# Designing a minibinder for a putative pre-16S rRNA nuclease

The target is a putative pre-16S rRNA nuclease from the Microgenomates group.

Target sequence: MKYLGIDFGLRRVGLATSDGELASPLKIIEGKNLKELIKKVLEESMGFDRIVVGMPEGKTGKMVNGFINNLKKHGLEVVEADETLSSREAQSIAVISGVSRKKRKFNDDKAAAIILQNYLDTL

Starting binder sequence: SLARRLRALARAFDEIRRELPGDPEADRLYREGQRQVAEGTPRGALIALFIYHEMKPLLDEARRRRAQ

Structure prediction before any mutation:
């Protein structure tokens, strides 16, 4: 089973991939706006069996929900990651390593890998 | 679970070492990764996961060169 992990941002999306054991950063996708980012991410998602979406903070949630519905209509299985648990994991890493939350977002594909790995650990 | 992640990381580090013999950077990352796995703690698992993320591009690059 091929997994895609997604960390949505306003102008960048981090992607990660896994075959079911370990998540790895895949790439960062940039776009002018969320609609453009969603189109690019939808295209990337077509090669995967299960999509794990980290829900963004703030006002982007409504458009991400539209993206999720589009994936489901294409027959893809979509799981929404618990942002509270992902935030606690990321914050623990930042405290231990001294890395700020903003630095984590500057490595969006690594953040997506953490989100995906946390999901895989629950299976 | 922590134990599952640690076992997967140990296996991944062993595999990467086998595919990158004699690479000094891979050797350094392998040693540190296994040290973190051996610690058996949540912190060690997180550090080992980051080390795996650093090693993965080295493996991918080596595989691309072999395919040429």
């Amino acid at each position: 089973m091929k997994y895609l992990g997604i960390d949505f941002g306003l102008r960048r999306v981090g992607l990660a991939t896994s075959d079911g054991e370990l998540a790895s950063p895949l790439k960062i996708i940039e776009g002018k706006n969320l609609k453009e980012l969603i189109k690019k991410v939808l295209e990337e998602s077509m090669g995967f069996d299960r999509i794990v979406v980290g829900m963004p903070e703030g006002k982007t949630g409504k458009m991400v929900n539209g993206f999720i519905n589009n994936l489901k209509k294409h027959g893809l299985e979509v799981v929404e990651a618990d942002e509270t648990l992902s935030s606690r994991e990321a914050q623990s890493i930042a405290v231990i390593s001294g890395v700020s939350r903003k630095k984590r977002k500057f490595n969006d594909d690594k953040a997506a890998a953490i989100i995906l790995q946390n999901y895989l650990d629950t299976l | 679970s922590l134990a599952r992640r640690l076992r997967a990381l140990a296996r991944a580090f062993d595999e990467i070492r086998r595919e990158l013999p004699g690479d000094p950077e891979a050797d350094r990352l392998y040693r540190e990764g296994q040290r973190q796995v051996a610690e058996g703690t949540p912190r060690g698992a997180l550090i080992a996961l980051f080390i795996y993320h650093e090693m993965k591009p080295l493996l991918d690059e080596a595989r691309r060169r072999r395919a040429q």

All structures and outcomes here come from computation, so they are plausible predictions that no experiment has checked.

## Helices 1 and 3 and their neighbors

The first mutant, Ala8Asp, changes a helix 1 residue of the binder that rests against the target's Leu22. It scores level with the starting design, which remains the running best. Asp8 finds no lasting partner, but the binder shifts and its Ile51 meets the target's Ser97, perhaps offsetting the loss.

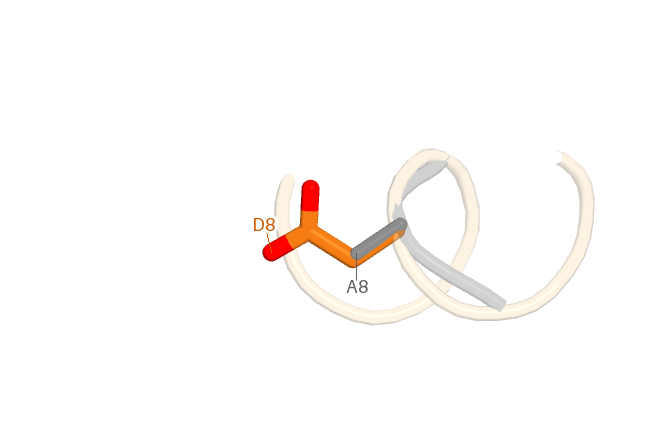
Ala8Asp, with the old binder overlaid on the new pose, the old side chain gray and the new one orange; target residues, blue in close-ups, are too distant to appear. Each close-up shows one of several predicted models, with close polar atoms joined by dashes; the text follows the consensus of the predictions, so the two can differ.

Next, Pro21Glu alters a binder loop with no steady target contact, while Phe50Met replaces a helix 3 ring lying against the target's Ile93 and Ile114. The pair is predicted to boost binding, and both edits are kept. Met50 retains the Ile114 contact and Glu21 stays unengaged. Flexible methionine may suit this hydrophobic patch, though either edit could be responsible.

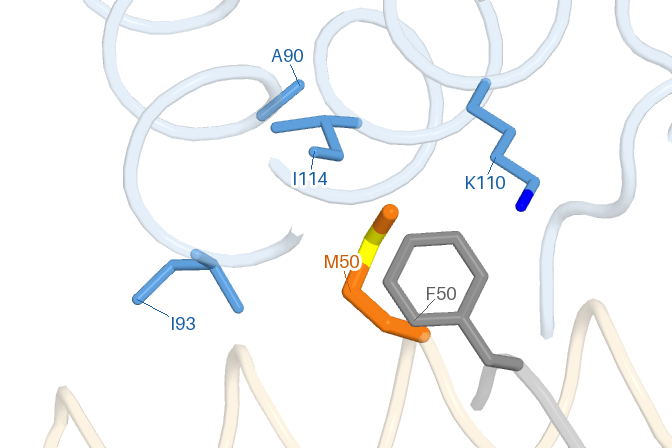
Phe50Met among the target's Ala90, Ile93, Lys110 and Ile114.

Ala8Ile revisits the position beside the target's Leu22, together with Ile47Met in helix 3, where isoleucine grazes the target's Ile93 and Ser97. This mutant scores far below the running best. No reliable pose emerges. Branched isoleucine might crowd Leu22, but its effect cannot be separated from that of Met47.

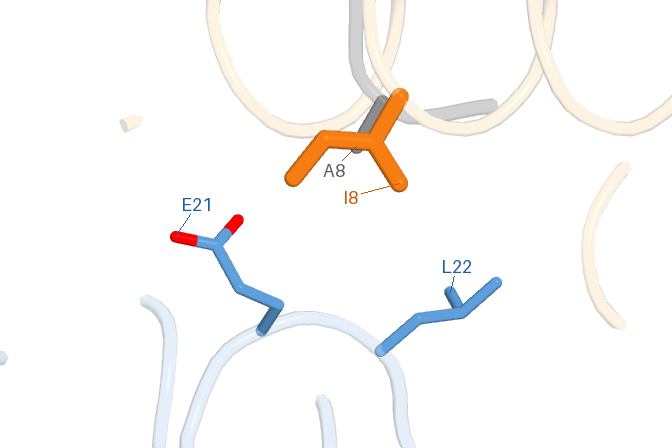
Ala8Ile beside the target's Glu21 and Leu22.

Arg5Glu and Arg11Lys edit two helix 1 arginines. Arg5 lies against the target's Gln117, hydrogen-bonds to Asn118 and forms a salt bridge with Asp121, while Arg11 pairs with the target's Glu21. A much weaker binder is expected, and its placement is uncertain. Lysine preserves the charge at 11, so the likelier cause is Glu5 bringing negative charge toward Asp121.

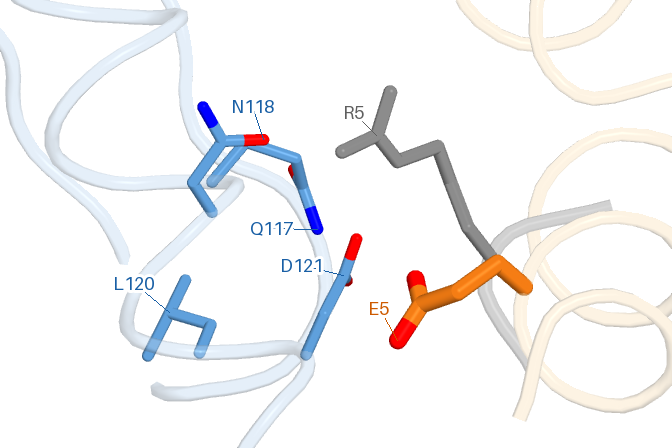
Arg5Glu overlaid on the earlier pose, near the target's Gln117, Asn118, Leu120 and Asp121.

Asp14Glu lengthens a helix 1 side chain that has no regular partner on the target. It scores above the running best and is carried forward. Glu14 also stays clear of the target, although the binder's Arg28 now touches the target's Arg101. The contacts offer no clear explanation; glutamate's greater preference for helices may help.

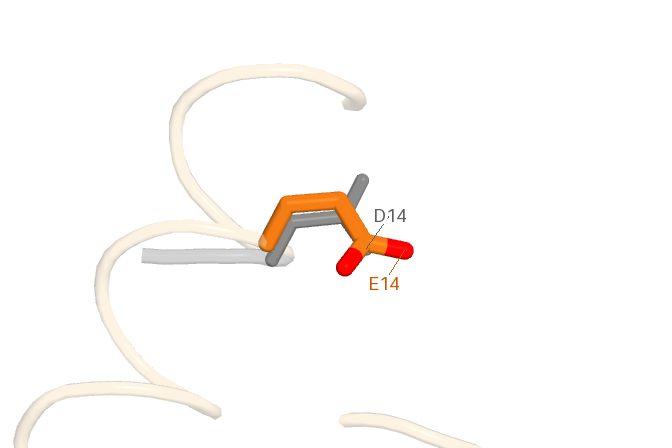
Asp14Glu, with no target residue near enough to draw.

## Helix 3 and the adjoining helix 2

Ile47Thr and Leu49Gly change binder residues that lean on the target's Ile96 and Gln117, respectively. Together they are predicted to diminish binding greatly, leaving no dependable pose. Both remove hydrophobic surface, and glycine may also loosen helix 3.

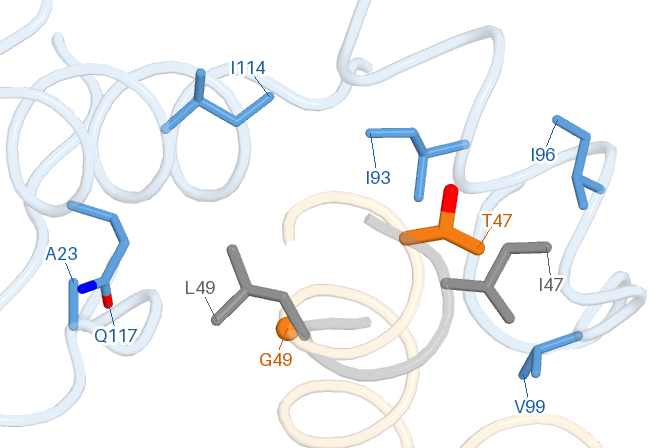
Ile47Thr and Leu49Gly with the target's Ala23, Ile93, Ile96, Val99, Ile114 and Gln117.

The next mutant combines Met50Ile and His53Ile. In the running best, Met50 touches the target's Ile93, while His53 hydrogen-bonds to the backbone of Ala23 and sits against Ser24 and Pro25. The score falls far below the running best. In a different pose, Ile50 meets Ile93 and Lys110, but Ile53 only brushes Pro25 and Lys110. Isoleucine's side chain cannot hydrogen-bond, so losing that anchor plausibly contributes.

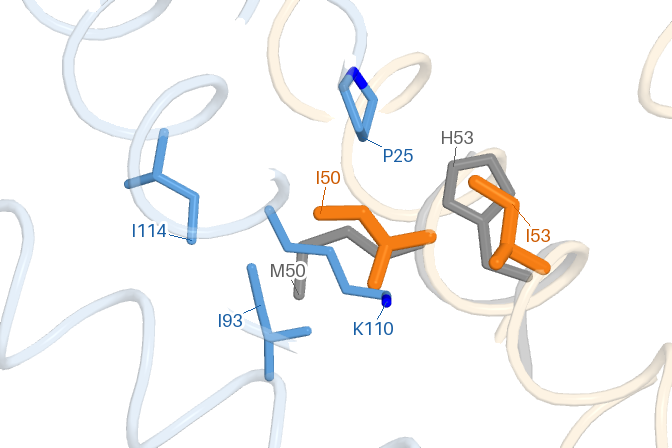
Met50Ile and His53Ile, with the old binder overlaid on the new pose, near the target's Pro25, Ile93, Lys110 and Ile114.

Ile47Phe enlarges the binder residue against the target's Ile96, and Tyr52Asp replaces a ring covering the target's Leu22. This is expected to be a far weaker binder, and it cannot be placed with confidence. Aspartate is a poor cover for leucine, and phenylalanine may be too bulky at 47; either could account for the drop.

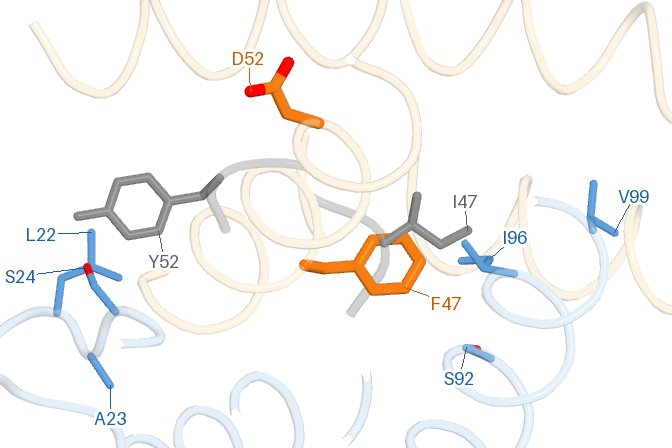
Ile47Phe and Tyr52Asp with the target's Leu22, Ala23, Ser24, Ser92, Ile96 and Val99.

Val37Leu changes a helix 2 residue with no steady target contact. It is predicted to diminish binding sharply. Leu37 makes no such contact either, yet the pose shifts. The binder's Leu46 reaches Gln117, while Ser1 and Arg5 lose their hydrogen bonds to Asp121 and Asn118, and Arg4 leaves the target's Leu123. The larger side chain may disturb how the binder's helices fit together.

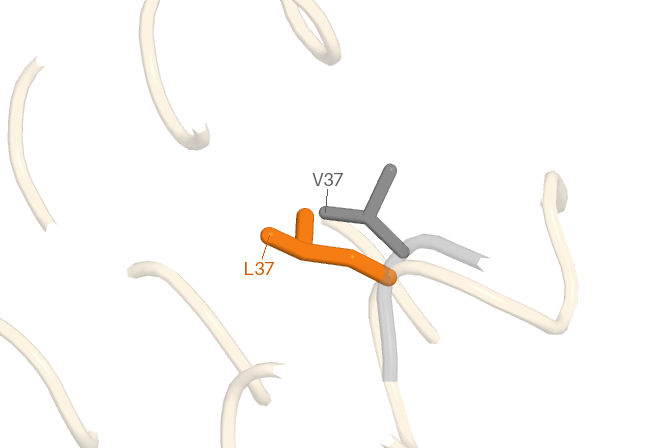
Val37Leu, with no target residue within drawing range.

Leu46Val and Glu54Val both lie in helix 3. Leu46 touches the target's Glu89 and Ile114, while Glu54 hydrogen-bonds to Ser100 and forms a salt bridge with Lys110. The mutant scores well below the running best, with no trustworthy pose. Shorter reach at 46, lost charge at 54 and valine's low helix preference could all contribute.

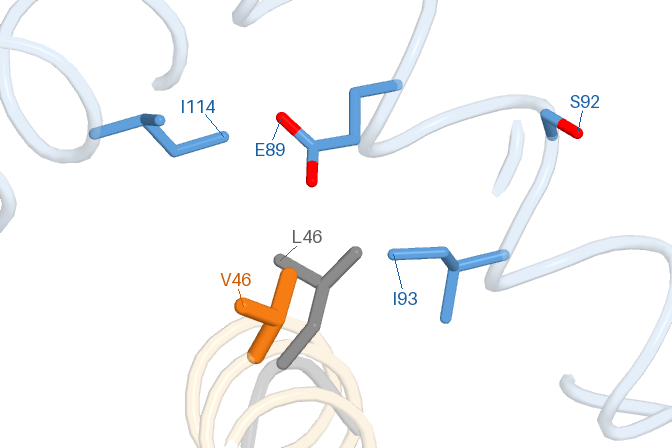
Leu46Val near the target's Glu89, Ser92, Ile93 and Ile114.

Glu25Lys reverses a helix 2 charge at the fringe of the target's Arg101, and Leu49Phe alters the residue against the target's Gln117. A considerably weaker binder is expected. The binder adopts another pose, with Lys25 against Val99 and Phe49 lacking a stable partner. The ring may not fit leucine's space, though the charge reversal could also matter.

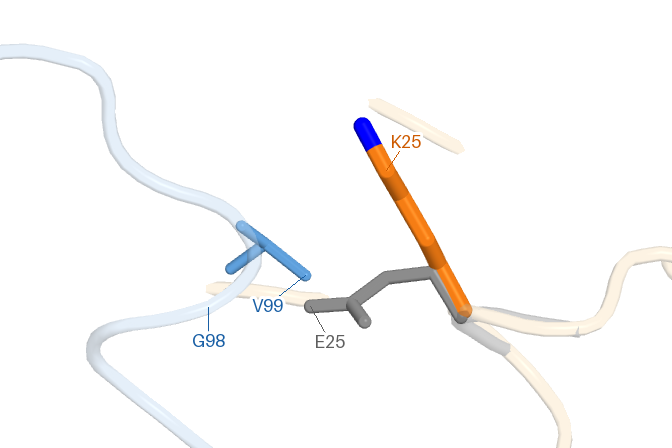
Glu25Lys, with the old binder overlaid on the new pose, near the target's Gly98 and Val99.

## The surface around the target's Leu22 and Ala23

His53Trp changes the binder ring that bonds to Ala23's backbone and touches Ser24 and Pro25. It comes with Met55Leu, at a helix 3 position without steady target contact. The pair is predicted to boost binding greatly and becomes the running best.

Trp53 keeps histidine's contacts and adds the target's Ile93, Lys110, Ala113 and Ile114, while Leu55 remains unengaged. Elsewhere, the binder's Arg4 gains Asp121, Ile51 leaves Val99, and Arg28 parts from the like-charged Arg101. Tryptophan probably helps by filling more space while still donating a hydrogen bond, although no mutant tests it alone.

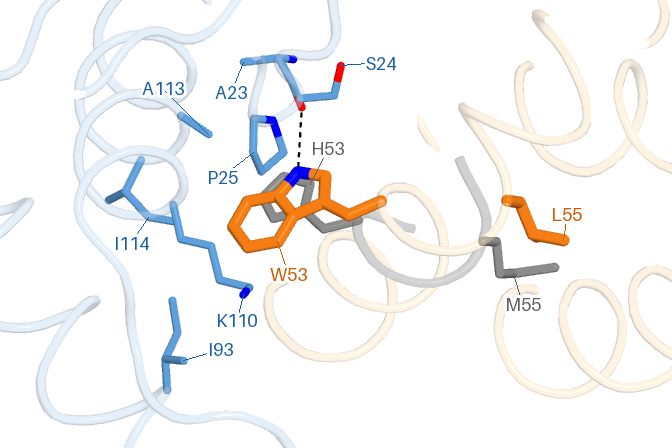
His53Trp and Met55Leu with the target's Ala23, Ser24, Pro25, Ile93, Lys110, Ala113 and Ile114.

Leu9Phe enlarges a helix 1 residue that sits against the target's Leu22. It scores below the running best. Phe9 still touches Leu22, and the binder's Glu54 gains a salt bridge with Arg104, so the contacts do not explain the decline.

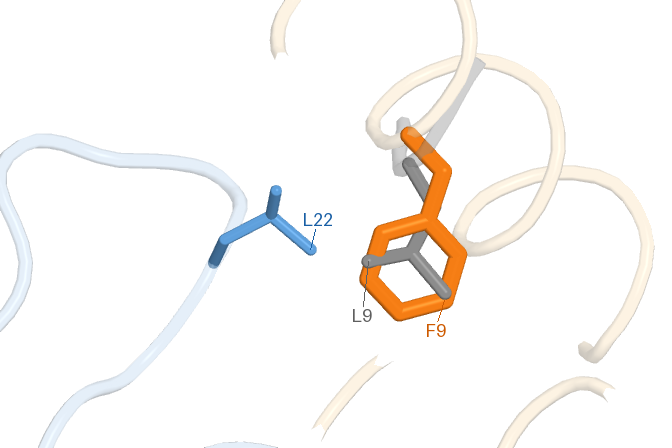
Leu9Phe next to the target's Leu22.

## Around the target's Gln117 and Asp121

Leu49Lys puts a charge where the binder's leucine meets Gln117. Binding is predicted to diminish steeply, and no convincing pose appears. With the target's Leu22 and Ile114 nearby, the site is probably too hydrophobic for lysine.

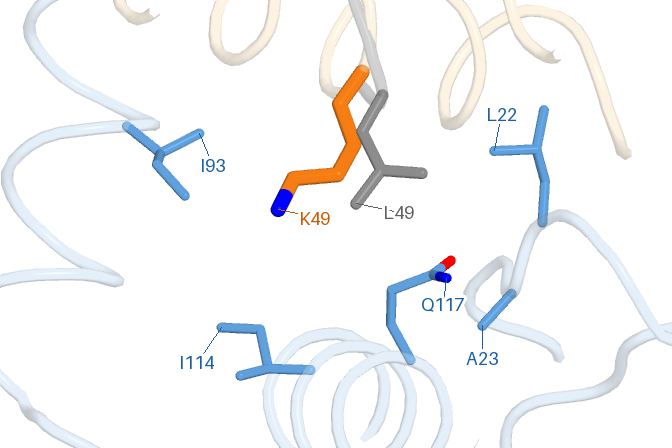
Leu49Lys among the target's Leu22, Ala23, Ile93, Ile114 and Gln117.

Leu49Met gives the same Gln117 contact an unbranched, nonpolar side chain. The mutant is expected to be a weaker binder, though the loss is smaller than with lysine. Met49 still touches Gln117. Alongside the glycine, phenylalanine and lysine mutants, this suggests that leucine's shape matters as well as its hydrophobicity.

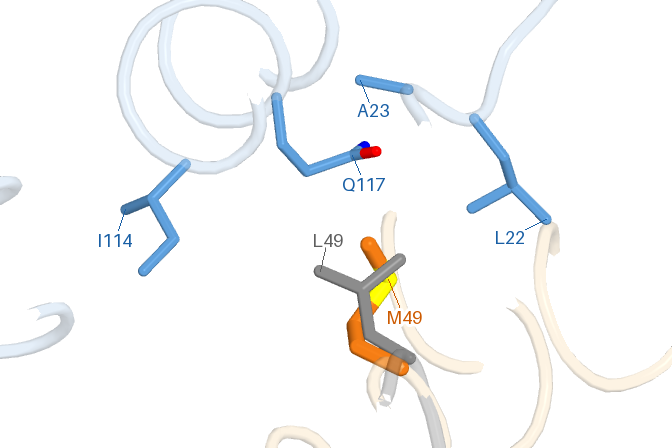
Leu49Met among the target's Leu22, Ala23, Ile114 and Gln117.

Ser1Arg edits the binder's N-terminal residue, whose backbone hydrogen-bonds to that of the target's Asp121. The score is essentially unchanged, and the edit is not kept. Arg1 rests against Asp121 and Thr122 instead of making that bond, apparently an even trade.

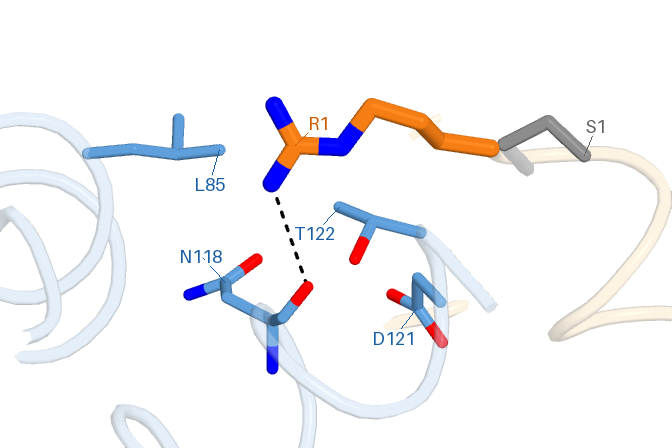
Ser1Arg near the target's Leu85, Asn118, Asp121 and Thr122.

## What the target wants

The best design overall carries Asp14Glu, Pro21Glu, Phe50Met, His53Trp and Met55Leu. It scores far above the start, and its interface is predicted with confidence.

Final binder sequence: SLARRLRALARAFEEIRRELEGDPEADRLYREGQRQVAEGTPRGALIALMIYWELKPLLDEARRRRAQ

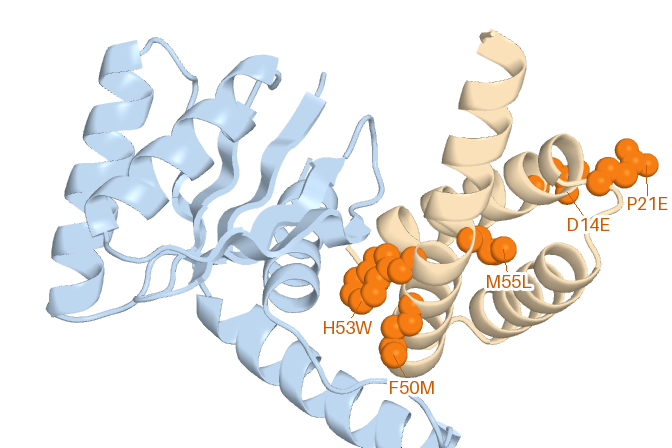
The final complex, with the target pale blue, the binder pale orange and the changed side chains as orange spheres.

The predictions favor a hydrophobic face on the binder's helix 3. Position 53 suits a large ring that can hydrogen-bond to the target's Ala23 backbone while reaching Ile93 and Ile114. Leu46, Ile47 and Met50 cover the target's Ile93 and Ile96, and leucine is the best residue tried at 49, against Gln117. The binder's Ala8, Leu9 and Tyr52 surround the target's Leu22.

Complementary charges border this core: the binder's Arg5 pairs with the target's Glu89 and Asp121, Arg11 with Glu21, and Glu54 with Lys103. The predictions argue against charge at 49 and extra bulk at 9 or 37. Less certainly, because the edits came in pairs, they also disfavor acids at 5 or 52, isoleucine at 53, and replacing Leu46, Ile47 or Glu54.